Mutating a minibinder against a bacterial ArsR-type protein

The target was a bacterial HTH arsR-type domain-containing protein.

Target sequence: MQDTLSHIFFALSDPTRRSLLEALSRGDATVSDLASPLLKQMSLPAITKHIKVLVNAGLVTKSVDAQFRQCSINHEAFKDVTDWMEQYRLLWGERFDRLDAYLLNTSKQKDKSRHKETQTFKKRKS

Starting minibinder: QSRVEELLEFAEIMRIVLEIRIRMMKNSGAISEAEYERLKSELRDVKDYESFLKIVRKIENAQ

The predicted pose of the binder on its target:
Amino acid sequence: MQDTLSHIFFALSDPTRRSLLEALSRGDATVSDLASPLLKQMSLPAITKHIKVLVNAGLVTKSVDAQFRQCSINHEAFKDVTDWMEQYRLLWGERFDRLDAYLLNTSKQKDKSRHKETQTFKKRKS
Amino acid sequence: QSRVEELLEFAEIMRIVLEIRIRMMKNSGAISEAEYERLKSELRDVKDYESFLKIVRKIENAQ
């Protein structure tokens, strides 16, 4: 059985869904409001499917009140993600240290500065 | 070898999660617009997991 965080991670792994969440972070919106800026790129059914994924993951709720059908961000789901980050700090810290090294090397041209070996070995390969 | 591309995608997801959280806190009044802009700038420059967690802790302390 998949846990809640697995559903959240899957839902967040798509750029379209992330842009929908950004829009909702600025305020509640109807499906039509959310779809309008995306219709140049994709169909309304495709957008609606993305919203359903967000709802199924618990990241978005739809109002079912008699007068309005609006989508809202579920604040608690996002808090759950950040709580998980703290809870598993030691587990993830090492993996992200590699990311930091990658970003540094990418910005300044990697495979370069292994600079200076006294003599213990002739050469180190990358 | 470790999959750097997967870690970059994961880091992007975490950045977006935190950006959404700080915006919601600004909207609710828990932080000021000035604090929001500062945290957003800090988030943009994050390079390691502890730096992400520092922002998480600032969010929790602001509540």

All the structures and changes in binding below came from computation, and none was measured.

The first mutant, Ile16Phe, was predicted to bind much more tightly than the starting design. In the binder's first helix, Ile16 had packed against target Arg18. The phenylalanine kept that contact and also reached target Leu12 and Leu21, although binder Ile20 lost touch with the latter. The larger ring probably covered hydrophobic surface that isoleucine could not reach. This became the baseline.

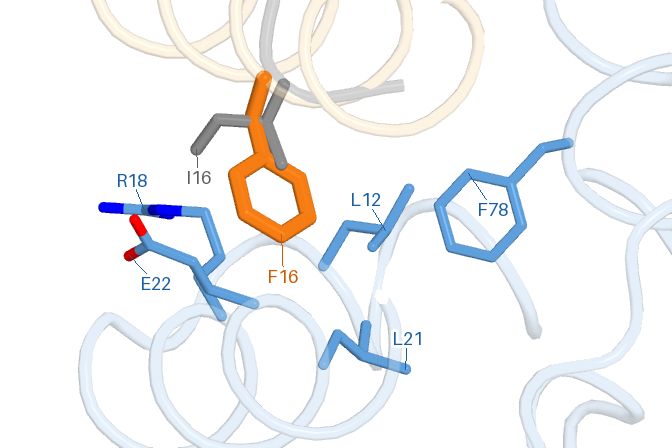
Ile16Phe beside target Leu12, Arg18 and Leu21, with the old side chain gray, the new one orange and target residues blue. Dashes in these pictures mark polar contacts in a single prediction; the description keeps to bonds found in a majority of the models.

Leu7Arg + Leu18Trp + Tyr49Phe was predicted to bind far worse and was dropped. Arg7 met target Phe96 but gave up the leucine's packing on Leu99 and Tyr102, while Trp18 leaned more fully on target Thr82. In the third helix, Phe49 lacked the hydroxyl that had hydrogen bonded to the backbone of target Met85, and it retained packing only on Trp92. The binder shifted as well, and the blame could not be pinned on one mutation.

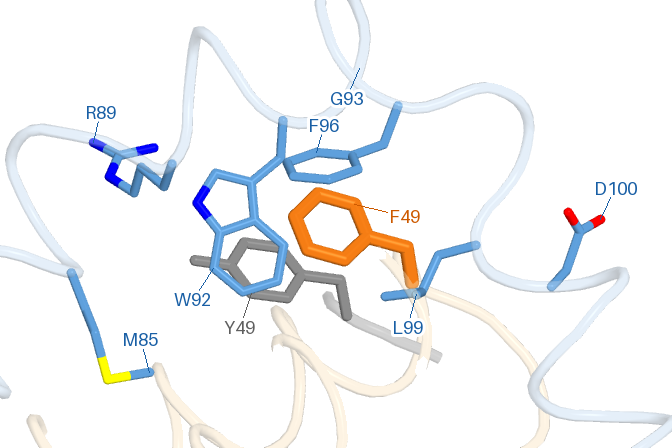
Tyr49Phe among target Met85, Arg89, Trp92 and Phe96.

With Glu6Gln + Met24Leu, the binder was predicted to bind better. Position 6 had no lasting target contact either way. Leu24, late in the first helix, kept the methionine's packing on target Ile73 and His75 and added Ser25. A less flexible hydrophobic side chain may have suited that patch, though removing a negative charge at position 6 could also have mattered. Both mutations entered the baseline.

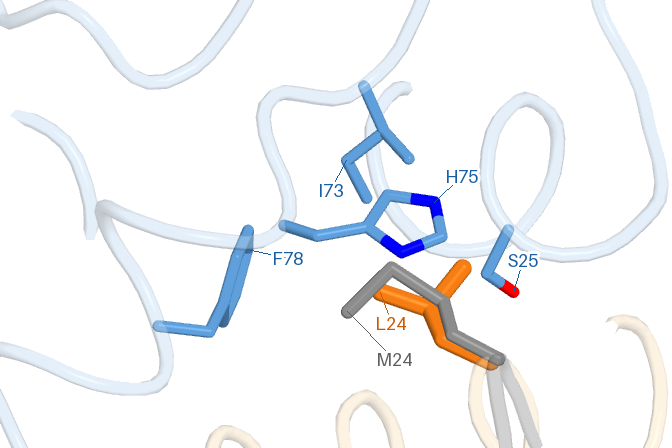
Met24Leu next to target Ser25, Ile73 and His75.

Val17Ile + Arg21Tyr + Asp48Thr was predicted to bind much more weakly, so the baseline stood. Ile17 added target Leu12 to the valine's contacts with Phe78 and Val81. Tyr21 packed where the arginine had but lost its hydrogen bond to target Thr82. In a binder loop, Thr48 gave up a contact with the like-charged target Asp100 and only grazed Asp97. These changes did not readily explain so large a drop.

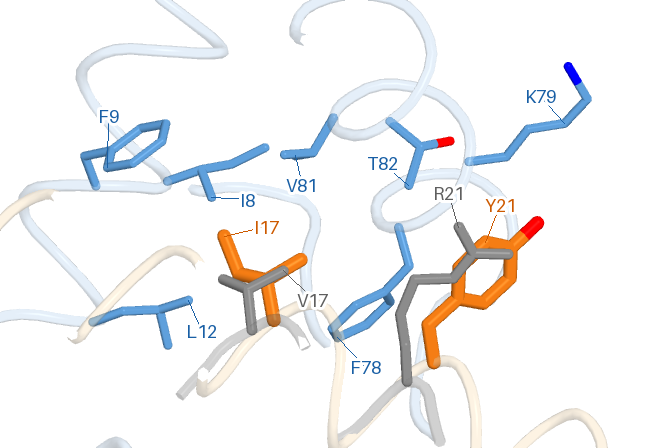
Val17Ile and Arg21Tyr with target Leu12, Phe78, Val81 and Thr82.

The mutant Phe16Trp + Leu24Gly + Glu60Asp was also predicted to bind far worse and was discarded. Trp16 gained packing on target Phe78 and a hydrogen bond to Glu22, but the binder moved, and its Ile13 came away from target Phe9, Leu12 and Ser13. Gly24 barely reached the patch that leucine had covered, and glycine also tends to destabilize helices. Asp60 remained near target Asp83, leaving that likely repulsion in place.

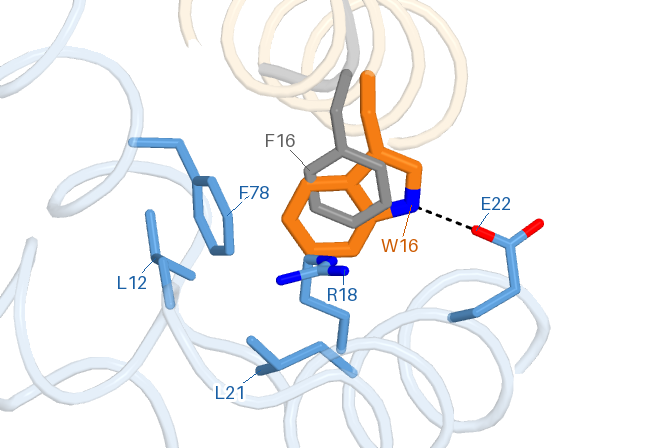
Phe16Trp with target Leu12, Arg18, Leu21, Glu22 and Phe78.

Met14Ser + Glu19Arg + Glu60Val was predicted to bind more tightly and became the baseline. Ser14 touched target Trp92, whereas the methionine had lain on Met85. Arg19 formed a salt bridge with target Glu22, where the glutamate had found no steady partner. In the third helix, Val60 packed on target Thr82 and removed the negative charge near Asp83. The binder settled differently, bringing its Val17 and Leu18 onto target Met85. Better charge matching was a plausible cause, though no mutation was tested alone.

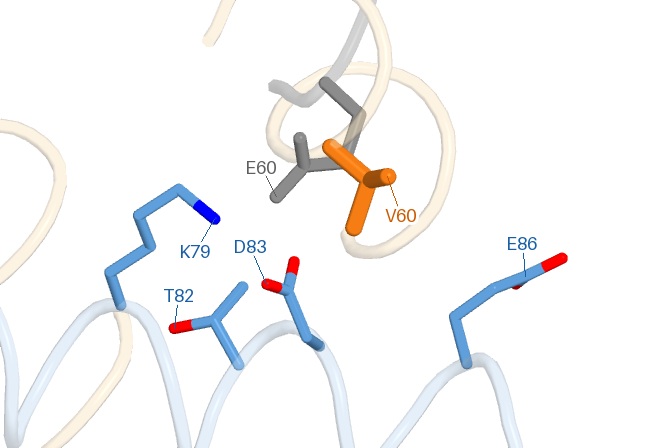
Glu60Val near target Thr82, Asp83 and Glu86.

Phe16Leu + Arg21Glu + Val56Gln was predicted to bind much worse and was rejected. The binder could not be placed reliably, so there were no new contacts to interpret. The mutations had removed the ring lying on target Leu12, Arg18 and Leu21, reversed a charge beside target Phe78 and Lys79, and made a side chain on target Met85 and Glu86 polar. Any of these could have hurt.

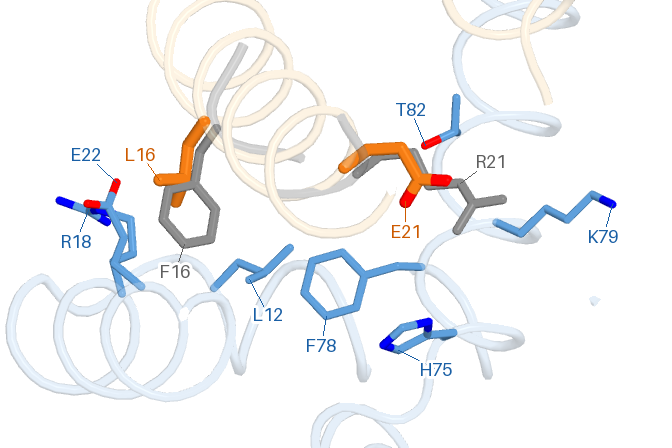
Phe16Leu and Arg21Glu with target Leu12, Arg18, Phe78 and Lys79.

For Glu12Lys + Val17Ile, predicted binding was about the same, and neither mutation was kept. Ile17 extended the valine's packing on target Val81 and Met85 to Phe9, Leu12 and Phe78. Binder Glu12 had only brushed target Arg124, whereas Lys12 sat near the positive target Arg18. Repulsion may have offset the extra packing, but the binder also shifted.

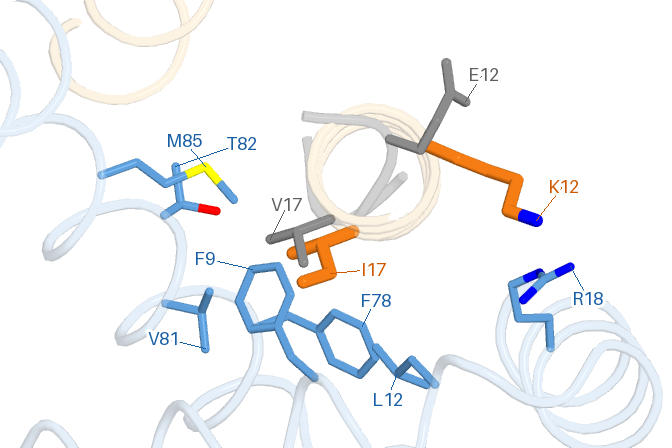
Val17Ile and Glu12Lys with target Phe9, Leu12, Arg18 and Met85.

Val17Ile + Arg21Tyr + Ser41Ala likewise left predicted binding essentially unchanged, and the baseline stayed. Ile17 made the same wider contacts, Tyr21 added target Thr82 to the arginine's Phe78 and Lys79, and position 41 in the second helix stayed clear of the target. Since Ile17 and Tyr21 were tolerated together here, their earlier loss may have reflected Asp48Thr or the older baseline, in which Arg21 still hydrogen bonded to the target.

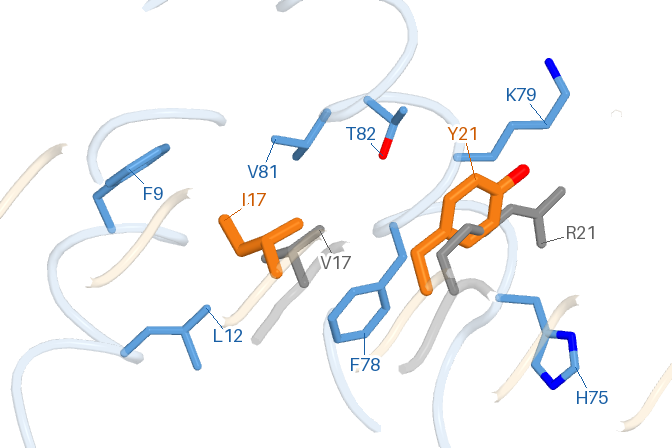
Val17Ile and Arg21Tyr beside target Phe9, Leu12, Phe78 and Lys79.

Phe10Ile + Ile20Leu + Leu24Glu was predicted to bind far more weakly and was set aside. Phe10 had rested on target Phe9, Trp92 and Arg95, but the smaller isoleucine hardly reached Phe9. Leu20 traded target Glu22 for Leu21. Glu24 hydrogen bonded to target His75 while losing Ser25, Ile73 and Phe78. The new polar contact probably could not repay the hydrophobic packing lost at positions 10 and 24.

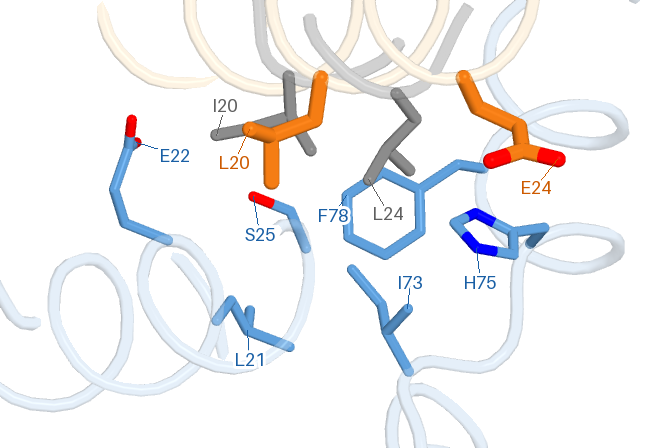
Ile20Leu and Leu24Glu with target Leu21, Ser25, Ile73, His75 and Phe78.

Arg21Ala + Arg23Ala + Leu24Asn was predicted to bind much worse too, and was not kept. Ala21 fell short of target Phe78 and Lys79. Ala23 lost all the arginine's contacts, including a salt bridge to target Glu22 and a hydrogen bond to Ser25. Asn24, like the glutamate before it, bonded to target His75 but left the rest of the patch. This stretch of helix had lost much of its contact surface, and the binder shifted.

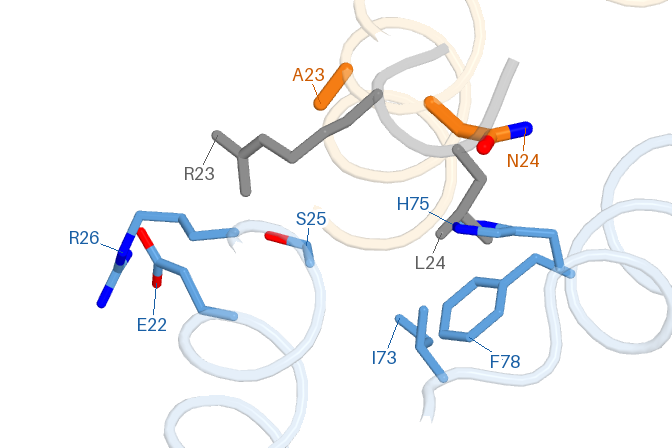
Leu24Asn and Arg23Ala with target Glu22, Ser25, Ile73 and His75.

The prediction for Arg15Glu + Leu18Arg + Arg21Tyr was much weaker binding, which left the baseline in place. Glu15 lost the arginine's packing on Phe121, Arg124 and Lys125 near the target's C-terminus. Binder Arg18 only skimmed target Thr82 and Glu86, where leucine had packed on Thr82 and Met85, and the binder moved. Tyr21 made the same contacts as when it was tolerated, which pointed toward the other two mutations.

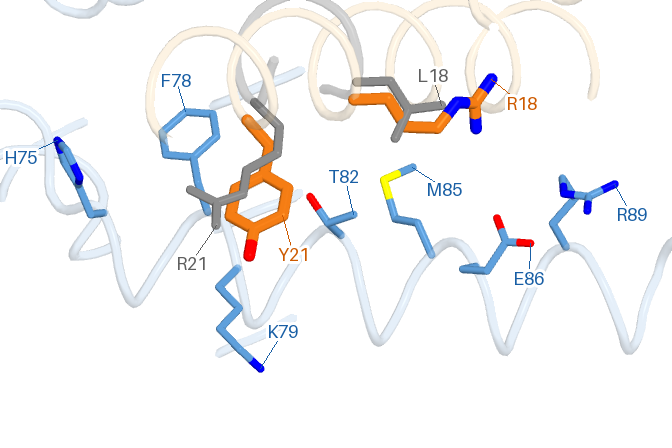
Arg21Tyr and Leu18Arg near target Phe78, Thr82, Met85 and Glu86.

Val17Ile + Ser28Lys + Leu53Ser was predicted to bind better and was adopted as the baseline. Ile17 again reached beyond the valine to target Phe9 and Leu12. Lys28 packed on target His75, where serine had made no steady contact. Ser53 gave up the leucine's contact with target Arg89, while neighboring binder Phe52 gained Trp92. Because Ile17 had also appeared in mutants that did not improve, it could not take the credit alone.

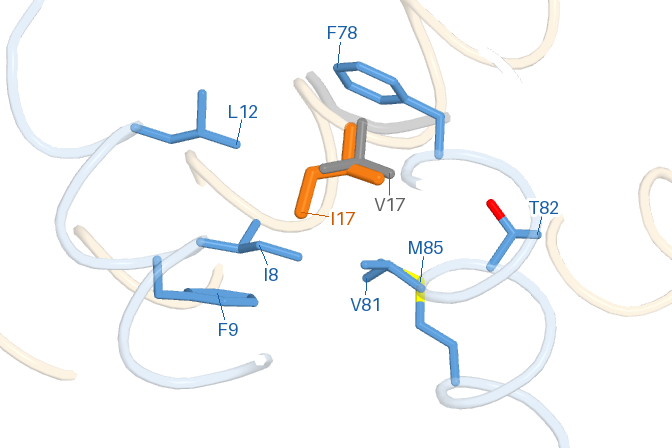
Val17Ile among target Phe9, Leu12, Val81 and Met85.

Arg23Glu + Leu24Ala was predicted to bind more weakly and was dropped. Glu23 removed a positive charge beside target Arg26 and hydrogen bonded to Ser25, but lost the arginine's packing on both. Ala24 touched only target His75, abandoning Ser25, Ile73 and Phe78. Lost packing at position 24 again seemed a likely cause.

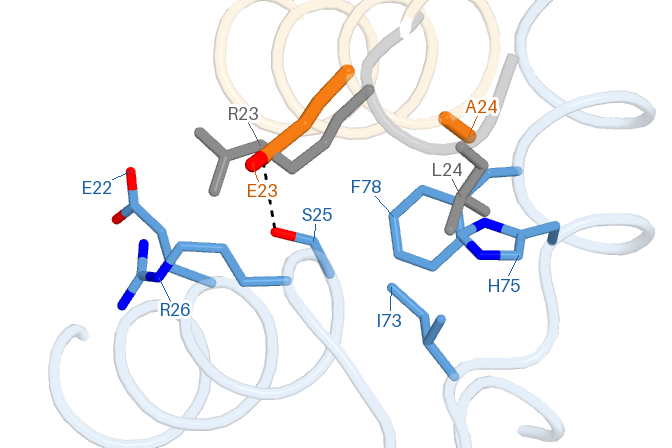
Leu24Ala and Arg23Glu with target Ser25, Arg26, Ile73 and His75.

Asn27Gly was predicted to bind about as well as the baseline, which was retained. The asparagine had hydrogen bonded to the backbone of target Ser25, and glycine made no lasting contact. That bond apparently contributed little, perhaps because water could readily replace it.

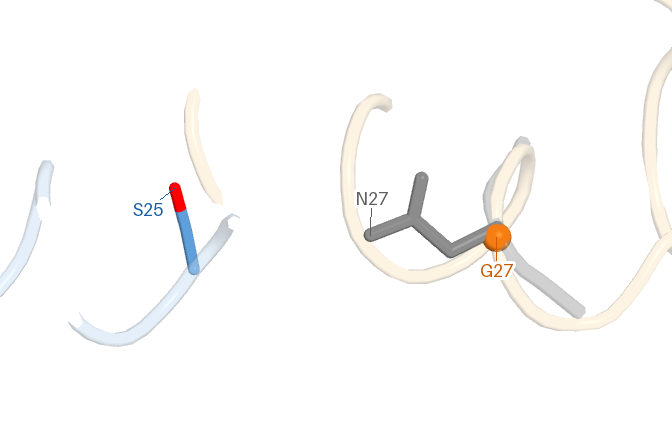
Asn27Gly beside target Ser25.

Leu7Tyr + Leu18Met was predicted to bind worse and was not carried forward. Tyr7 kept target Arg95 and Leu99 but lost Arg98 and Tyr102, while Met18 matched the leucine's contacts with target Thr82 and Met85. Binder Leu8 also left target Leu99, and binder Ser14 lost a hydrogen bond to target Trp92. The bulky ring may have fitted less well than leucine, although it was not tested alone.

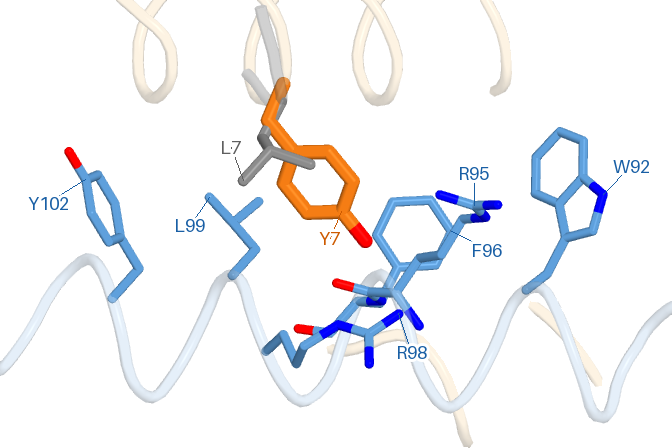
Leu7Tyr with target Arg95, Arg98, Leu99 and Tyr102.

The best design overall was therefore Glu6Gln + Met14Ser + Ile16Phe + Val17Ile + Glu19Arg + Met24Leu + Ser28Lys + Leu53Ser + Glu60Val. It was predicted to bind far more tightly than the start, with a confidently modelled interface.

Final sequence: QSRVEQLLEFAEISRFILRIRIRLMKNKGAISEAEYERLKSELRDVKDYESFSKIVRKIVNAQ

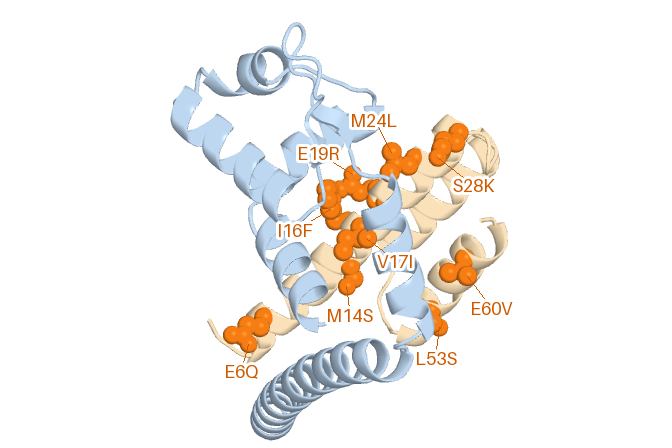
The final complex, with the target pale blue, the binder pale orange and side chains that differ from the start as orange spheres.

The predictions favored a binder with a largely hydrophobic face along its first helix. The clearest preference was phenylalanine at position 16, against target Leu12, Arg18 and Leu21. Evidence from combined mutations supported leucine at 24 for target Ile73, His75 and Phe78, leucine at 7 for target Leu99 and Tyr102, an aromatic ring at 10 for target Phe9 and Trp92, and leucine at 18 for target Thr82 and Met85. Valine or isoleucine suited 17, and a large side chain such as arginine or tyrosine could cover target Phe78 from 21. From the third helix, Tyr49 and Phe52 covered target Trp92 and Phe96.

Around that face, the predictions leaned toward a positive residue at binder position 19 opposite target Glu22 and an uncharged one at 60 near target Asp83. They disfavored mutants with small or polar residues at 24, arginine at 7 or 18, or hydrogen bonds gained at the expense of hydrophobic packing.